# Side-chain swaps in a minibinder against a Flavobacterium PrcB family protein

The surface covered by this minibinder was made of loops. On the target, a protease complex subunit PrcB family protein from Flavobacterium, these loops offered a mix of hydrophobic side chains, polar groups and exposed backbone. The binder, 89 residues long, faced them with the first two of its three helices.

Target sequence: MKSILFCITFFSFLACSSTKKEMIMDNEFKTIYVSGYGGDESKGHQIISSYDDLKQEFARLNVPSEVIDNSNIDFKDNVILIAHLGEKNTGGYGIDVEKIEFEEETLIIQTKLSVPEKGGNVTMAITNPFCITIIPKAKKYSVK

Starting binder sequence: DAFREYFEKYLPVVRLWFPRFTRQYPLSEEEQFELFFENTWENFLRQFQRFLRRRGKPADFSEEQIERYRARYRELLREAFREFRREQQ

Co-folded model of the target and the binder:
Amino acid sequence: MKSILFCITFFSFLACSSTKKEMIMDNEFKTIYVSGYGGDESKGHQIISSYDDLKQEFARLNVPSEVIDNSNIDFKDNVILIAHLGEKNTGGYGIDVEKIEFEEETLIIQTKLSVPEKGGNVTMAITNPFCITIIPKAKKYSVK
Amino acid sequence: DAFREYFEKYLPVVRLWFPRFTRQYPLSEEEQFELFFENTWENFLRQFQRFLRRRGKPADFSEEQIERYRARYRELLREAFREFRREQQ
């Protein structure tokens, strides 16, 4: 059952063992969409637990349908994080997921913010950066 | 109308950009305007469409509608630039 799935995901090293069951699956995430445009006006996040809610949010955010088609989301073991930076008055801003870590039953999601280069030229655009990331299912989430 | 309403909300952001843009591009007044217009039009249109959709209004425009909005954006933006230049004197 879980041992078979665990062995399938073991591509880095040899032989299955009990130590290979540690954190590997719990520390994996995959960002499937990043955009500087189209996100929410306020900073925040959402956790999406079903295909129906995912489709509704992708339509609202104007995310291309191929992003859903190319994702292999298994909502039994995973959920979708949508993280919004909020509205910015220039280009050069972005948000993505940098790393994740479980602390007990809480999944800590650490985001990475991109900002315009100090003293550099900026794009004259109103922007609404966001990202969409597949993360493990957890009892609680803390997005930093 | 909705276009004018949105442009008035947009105008404070243009005012914020104006001194940075004119410093960043030390060109003639006409060249500055044309560059700003060309660089901002698509973002303005996208944001106007978002504004309409939030209000439950149609926002999928024909090519002819886009051309009319583009011409109107250009006209209003040129008026705004003239005002902002006068304020700097």

All structures and effects on binding described here came from computation, not from experiment. Each variant was built from the best design so far, called the reference, and compared with it. Swaps always refer to binder residues.

## Trp17Phe + Arg20Glu

In helix 1, Trp17 hydrogen-bonded to the backbone of target Asn89 and lay against that residue, Met124, Ala125 and Ile126. Arg20 rested on target Val122.

Swapping both was predicted to diminish binding greatly, and the variant could not be placed reliably on the target. Phenylalanine is smaller than tryptophan and lacks its hydrogen-bonding ring NH, while glutamate shortens position 20 and reverses its charge. Either change could have been responsible.

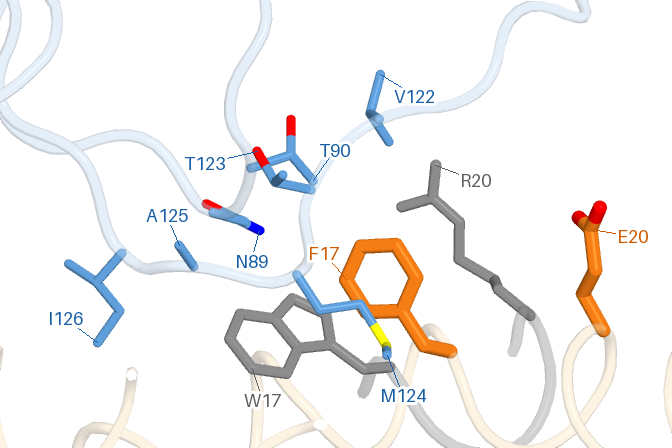
Trp17Phe + Arg20Glu near target Asn89, Val122, Met124, Ala125 and Ile126, with old side chains gray, new ones orange and target residues blue. Here and below, any dashes link polar atoms that lie close in one sampled model; some don't hold up in repeat predictions, and the text doesn't count them.

## Phe21Met

Phe21, a turn along helix 1 from Trp17, leaned on target Met124. With methionine there, the modelled interaction was essentially unchanged, and the starting design remained the reference.

The new side chain only grazed Met124. A long, flexible hydrophobic residue could apparently stand in for the ring without fully reproducing its contact.

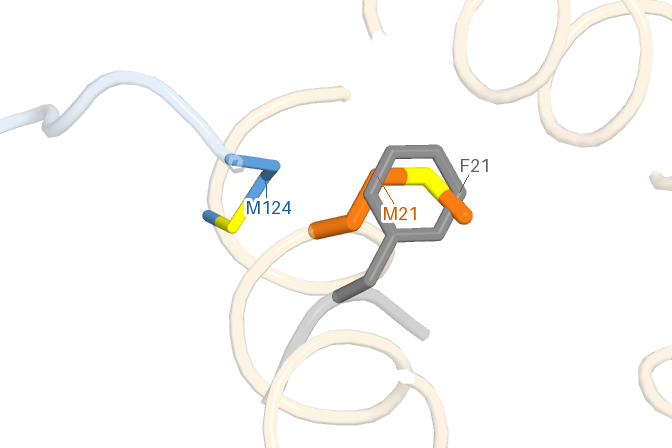
Phe21Met beside target Met124.

## Phe21Val

The same phenylalanine, in contact with target Met124, was next replaced by valine. This variant was expected to be a weaker binder, and its position on the target was uncertain.

Valine is also hydrophobic, but it is short and branches next to the backbone, which suits helices poorly. It may have left a gap that phenylalanine and methionine were long enough to fill.

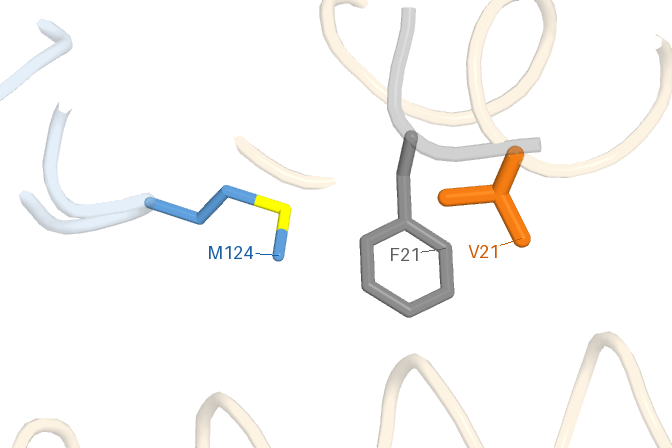
Phe21Val beside target Met124.

## Phe36Leu

Phe36 met target Met124 from helix 2. Exchanging it for leucine was predicted to boost binding, and the variant became the reference.

Leu36 kept the Met124 contact. Elsewhere, binder Arg46 settled against target Tyr37, while Trp17 lost its packing with target Ile126 and Gln24 eased away from target Asn121. The smaller hydrophobic side chain may have let helix 2 seat itself more comfortably.

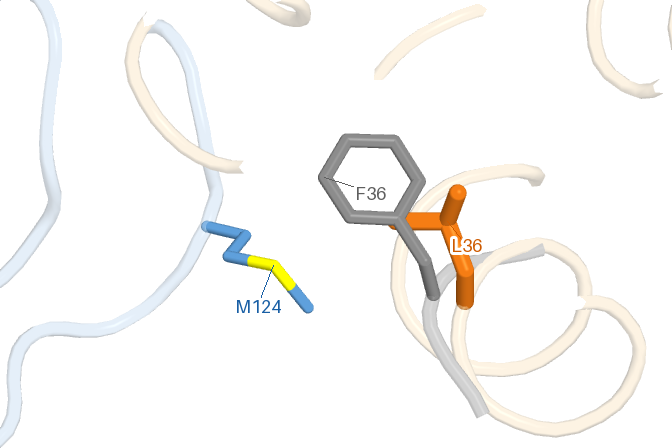
Phe36Leu beside target Met124.

## Gln24Lys + Leu36Arg

Gln24, in helix 1, now only brushed target Asn121, and Leu36 sat against target Met124. When both became positively charged residues, the modelled interaction got much weaker.

No dependable bound arrangement emerged. Arginine is the likelier culprit, because it put a charge where hydrophobic side chains had covered a methionine, but the two swaps were not separated.

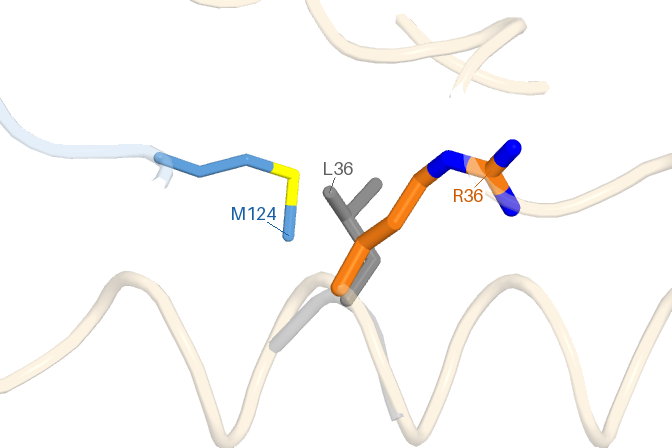
Leu36Arg near target Met124, with the variant superimposed on the reference.

## Asn43Ser

From the middle of helix 2, Asn43 touched target Ala125 and Ile126 and hydrogen-bonded to the Ile126 backbone. The serine variant was expected to be a far weaker binder, and the model gave it no trustworthy placement.

Serine can form hydrogen bonds too, but it probably could not reach this one. Backbone groups covered by an interface lose their water and need a polar partner at the right distance.

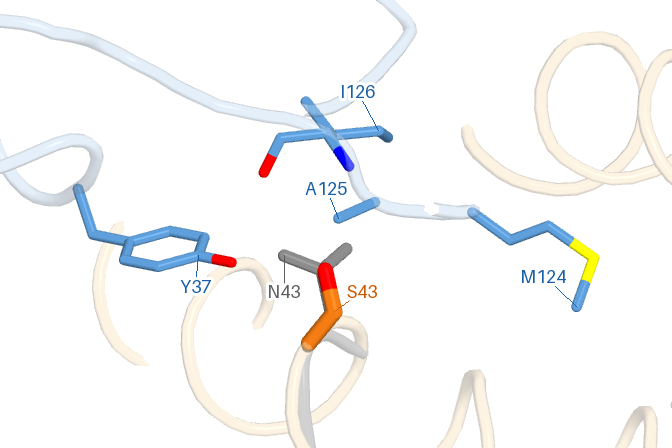
Asn43Ser near target Tyr37, Met124, Ala125 and Ile126, with the variant superimposed on the reference.

## Gln47Val

One turn further on, Gln47 lay against target Ile126 and hydrogen-bonded to its backbone, as well as to target Asn128. Valine here was predicted to diminish binding sharply, leaving the bound arrangement in doubt.

A hydrophobic residue might seem a natural neighbor for isoleucine, but valine has neither glutamine's reach nor its amide. Losing the hydrogen bonds was the likely cost.

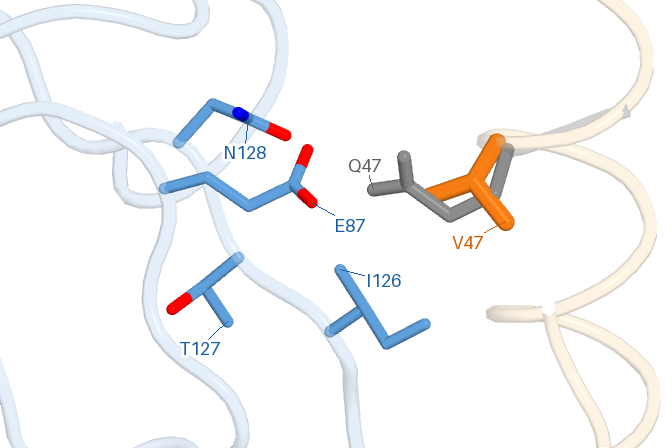
Gln47Val near target Ile126, Thr127 and Asn128, with the variant superimposed on the reference.

## Glu31Ala + Arg46Phe

Both positions were in helix 2. Glu31 had no lasting contact with the target, whereas Arg46 rested on target Tyr37. The modelled interaction got much stronger, and this variant took over as the reference.

Phe46 covered both Tyr37 and Gly38 of the target, while Ala31 stayed clear. Binder Trp17 also gained packing against target Asn89, and binder Arg50 gained a hydrogen bond to target Asn128. A flat ring plausibly suited a tyrosine and an adjacent glycine, whose backbone is easy to approach. Alanine favors helices and may have helped too, so neither swap can take sole credit.

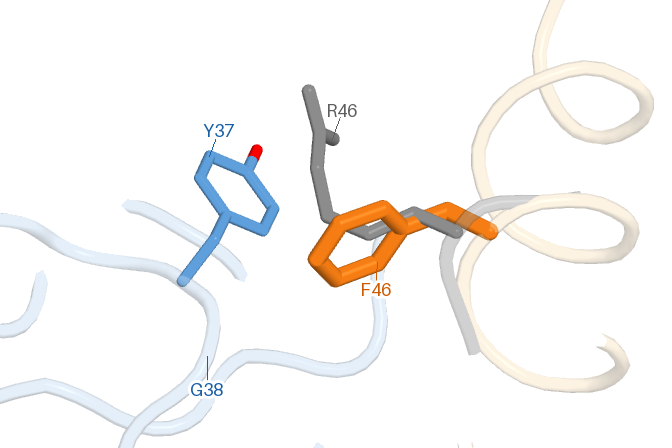
Arg46Phe beside target Tyr37 and Gly38.

## Phe61Leu + Arg85Leu

Neither Phe61, in a binder loop, nor Arg85, in helix 3, touched the target consistently. With leucine at both, the design was expected to be a weaker binder, and it was set aside.

The leucines also stayed off the target. Binder Arg20 gained a hydrogen bond to the backbone of target Val122 and a contact with target Met124, but Trp17 lost its packing with target Asn89, and Leu36 with Met124. Any effect was presumably indirect.

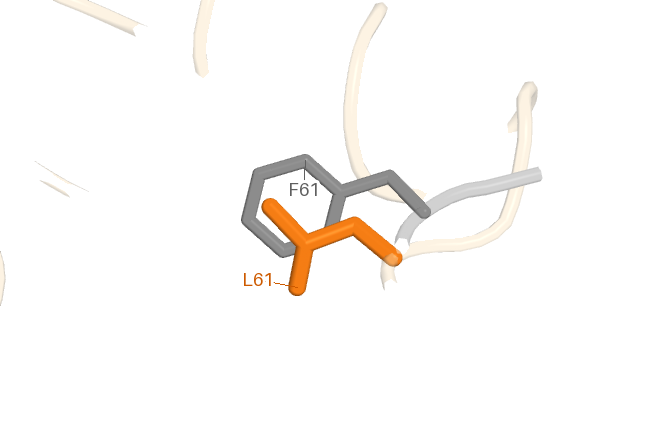
Phe61Leu, with no target residue close enough to be shown.

## Asn39Met

Asn39, in helix 2, bordered target Met124. Putting methionine in its place was predicted to diminish binding substantially.

Met39 still touched Met124, while binder Trp17 traded its contact with target Ala125 for one with target Thr90. Pairing two methionines looks attractive, but in this setting the longer side chain may have nudged its neighbors out of position.

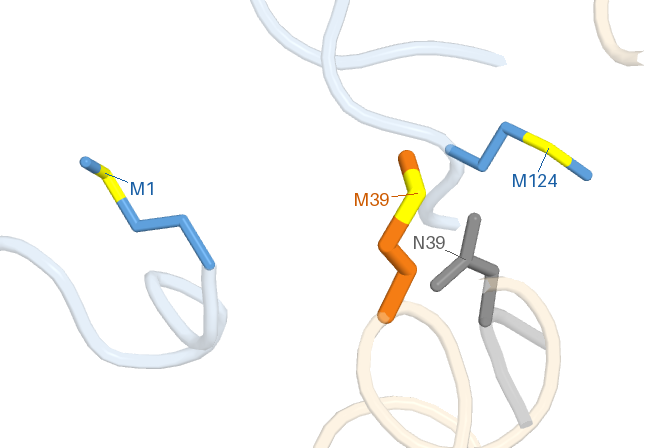
Asn39Met near target Met124 and Met1.

## Phe61Leu

Loop residue Phe61, which lay away from the target, was now changed to leucine alone. The modelled interaction got stronger, and the swap was carried forward in a new reference.

Leu61 made no steady target contact either, so the contacts did not explain the gain. Because the earlier pair had been built on the same reference, its loss pointed to Arg85Leu, at least in combination with Leu61.

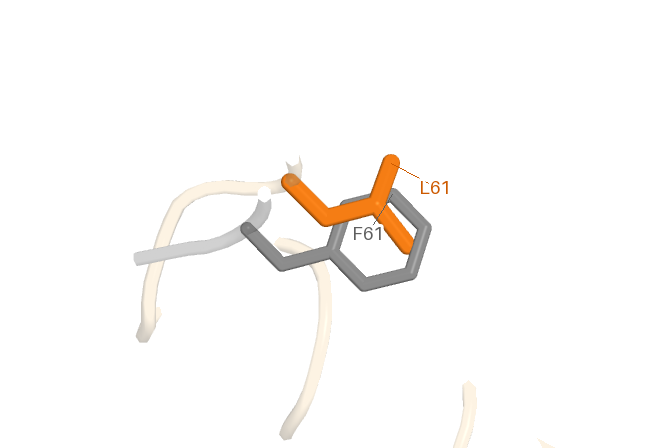
Phe61Leu, with no target residue within view.

## Ala2Asp + Phe3Leu

Ala2 and Phe3 sat at the start of helix 1, without regular target contacts. The double variant was expected to be a much weaker binder.

The new residues remained off the interface, yet binder Trp17 shifted from target Ala125 toward Thr90, and binder Asn39 lost touch with target Met124. Altered packing within the binder might have spread to the interface, though the responsible swap was not identified.

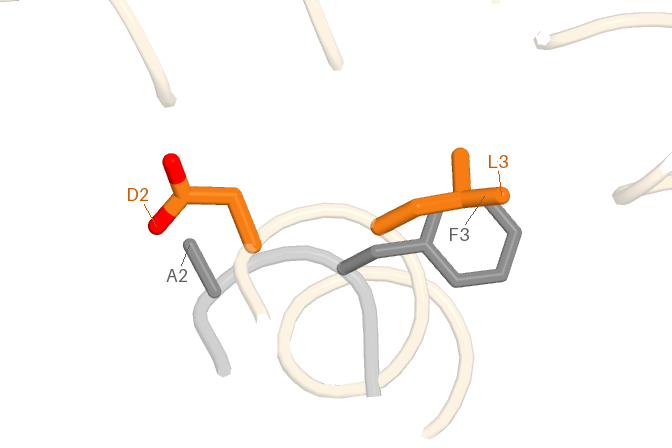
Ala2Asp + Phe3Leu, with no target residue near enough to appear.

## Tyr25His

Tyr25, in the loop after helix 1, made only glancing contact with target Asn121. Histidine there was predicted to diminish binding, so the reference stood.

His25 had no steady target contact. Binder Arg20, Gln24 and Leu36 also lost their packing with target Val122, Asn121 and Met124, respectively. The larger tyrosine ring may have been bracing this end of the interface.

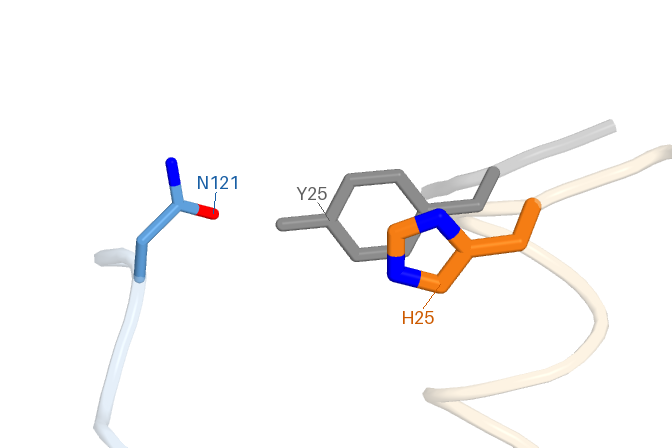
Tyr25His near target Asn121.

## Asn39Met with Leu61 in place

Asn39, still next to target Met124, was again swapped for methionine, this time in the reference carrying Leu61. The modelled interaction got far weaker.

Met39 now scarcely reached Met124, and binder Trp17 lost its packing with target Asn89. As before, added hydrophobic bulk brought no new contact at position 39 and seemed to unsettle the tryptophan.

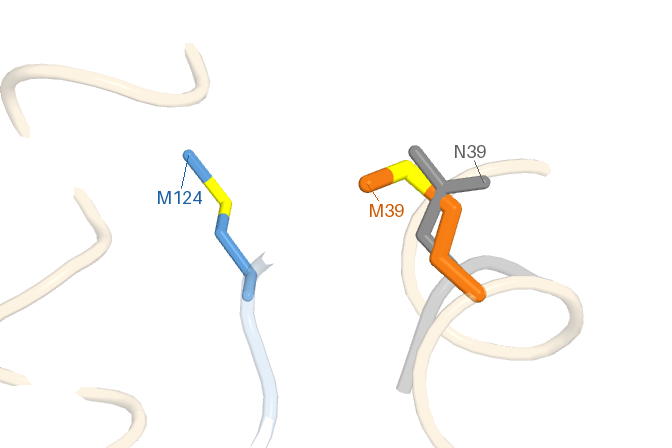
Asn39Met beside target Met124.

## Thr22Val + Asn39Met

Thr22, in helix 1, had no persistent target contact. It became valine while Asn39, the neighbor of target Met124, became methionine. Predicted binding stayed about level, and the reference was kept.

Val22 stayed off the target, and Met39 just skimmed Met124. Binder Arg20 gained contact with Met124, while Leu36 lost it and Trp17 lost packing with target Asn89. Since Asn39Met alone had been so costly in this reference, Thr22Val appeared to compensate, perhaps through packing inside the binder. The contacts did not show how.

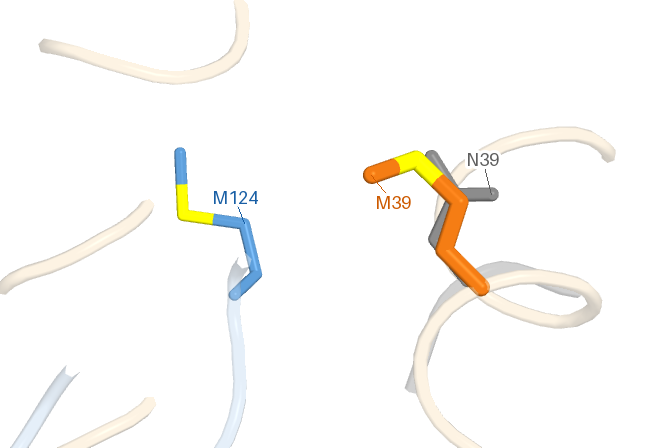
Asn39Met, from the variant also carrying Thr22Val, beside target Met124.

## Arg82Glu

Arg82 lay in helix 3, with no steady contact to the target. Reversing its charge was predicted to diminish binding severely.

Glu82 likewise stayed off the target, but binder Trp17 moved from target Ala125 toward Thr90, and binder Asn39 parted from target Met124. Disturbed charge pairing within the binder is one possibility, though the contacts left the cause open.

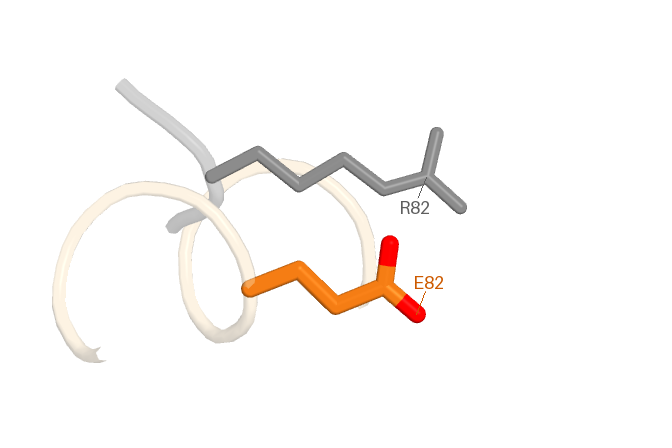
Arg82Glu, with no target residue close enough to be drawn.

## What this target wants from a binder

The best design carried Glu31Ala + Phe36Leu + Arg46Phe + Phe61Leu. It was expected to be a far stronger binder than the starting design, and its interface was modelled with confidence.

Final binder sequence: DAFREYFEKYLPVVRLWFPRFTRQYPLSEEAQFELLFENTWENFLFQFQRFLRRRGKPADLSEEQIERYRARYRELLREAFREFRREQQ

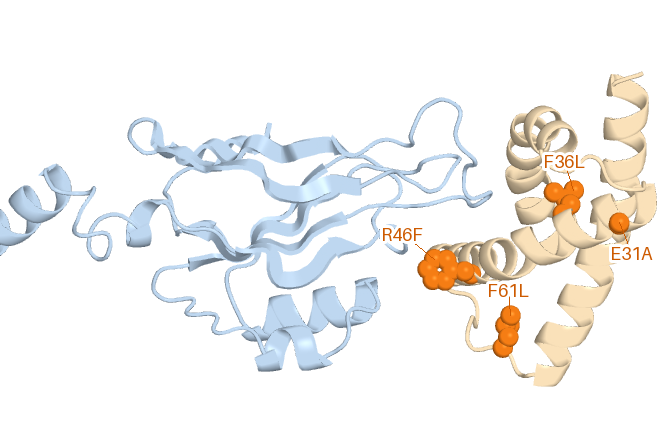
The final complex, with the target pale blue, the binder pale orange and the side chains that differ from the start as orange spheres.

The predictions favored a largely hydrophobic collar around target Met124: binder Trp17, which also hydrogen-bonded to the backbone of target Asn89, a long hydrophobic residue at 21 (phenylalanine or methionine), and leucine over phenylalanine at 36. The small polar Asn39 and Thr40 completed it.

Along target Ala125 to Asn128, they favored amides able to reach the Ile126 backbone, namely binder Asn43 and Gln47. The best design also laid an aromatic ring at 46 over target Tyr37 and Gly38, a swap tested only alongside Glu31Ala. Several contacts were retained but never probed: binder Tyr10 and Val13 against target Ile126, Arg50 hydrogen-bonding to target Gly39 and Asn128, and Arg54 in a salt bridge with target Glu41.

The predictions argued against shortening the side chains at 43 and 47, valine at 21, histidine at 25, and methionine at 39 on its own. The paired swaps that removed Trp17 or put a charge at 36 also fared badly. Distant positions mattered too: the models preferred leucine at 61, arginine at 82 and 85, and the original start of helix 1, so a residue that never touched the target was not necessarily free to change.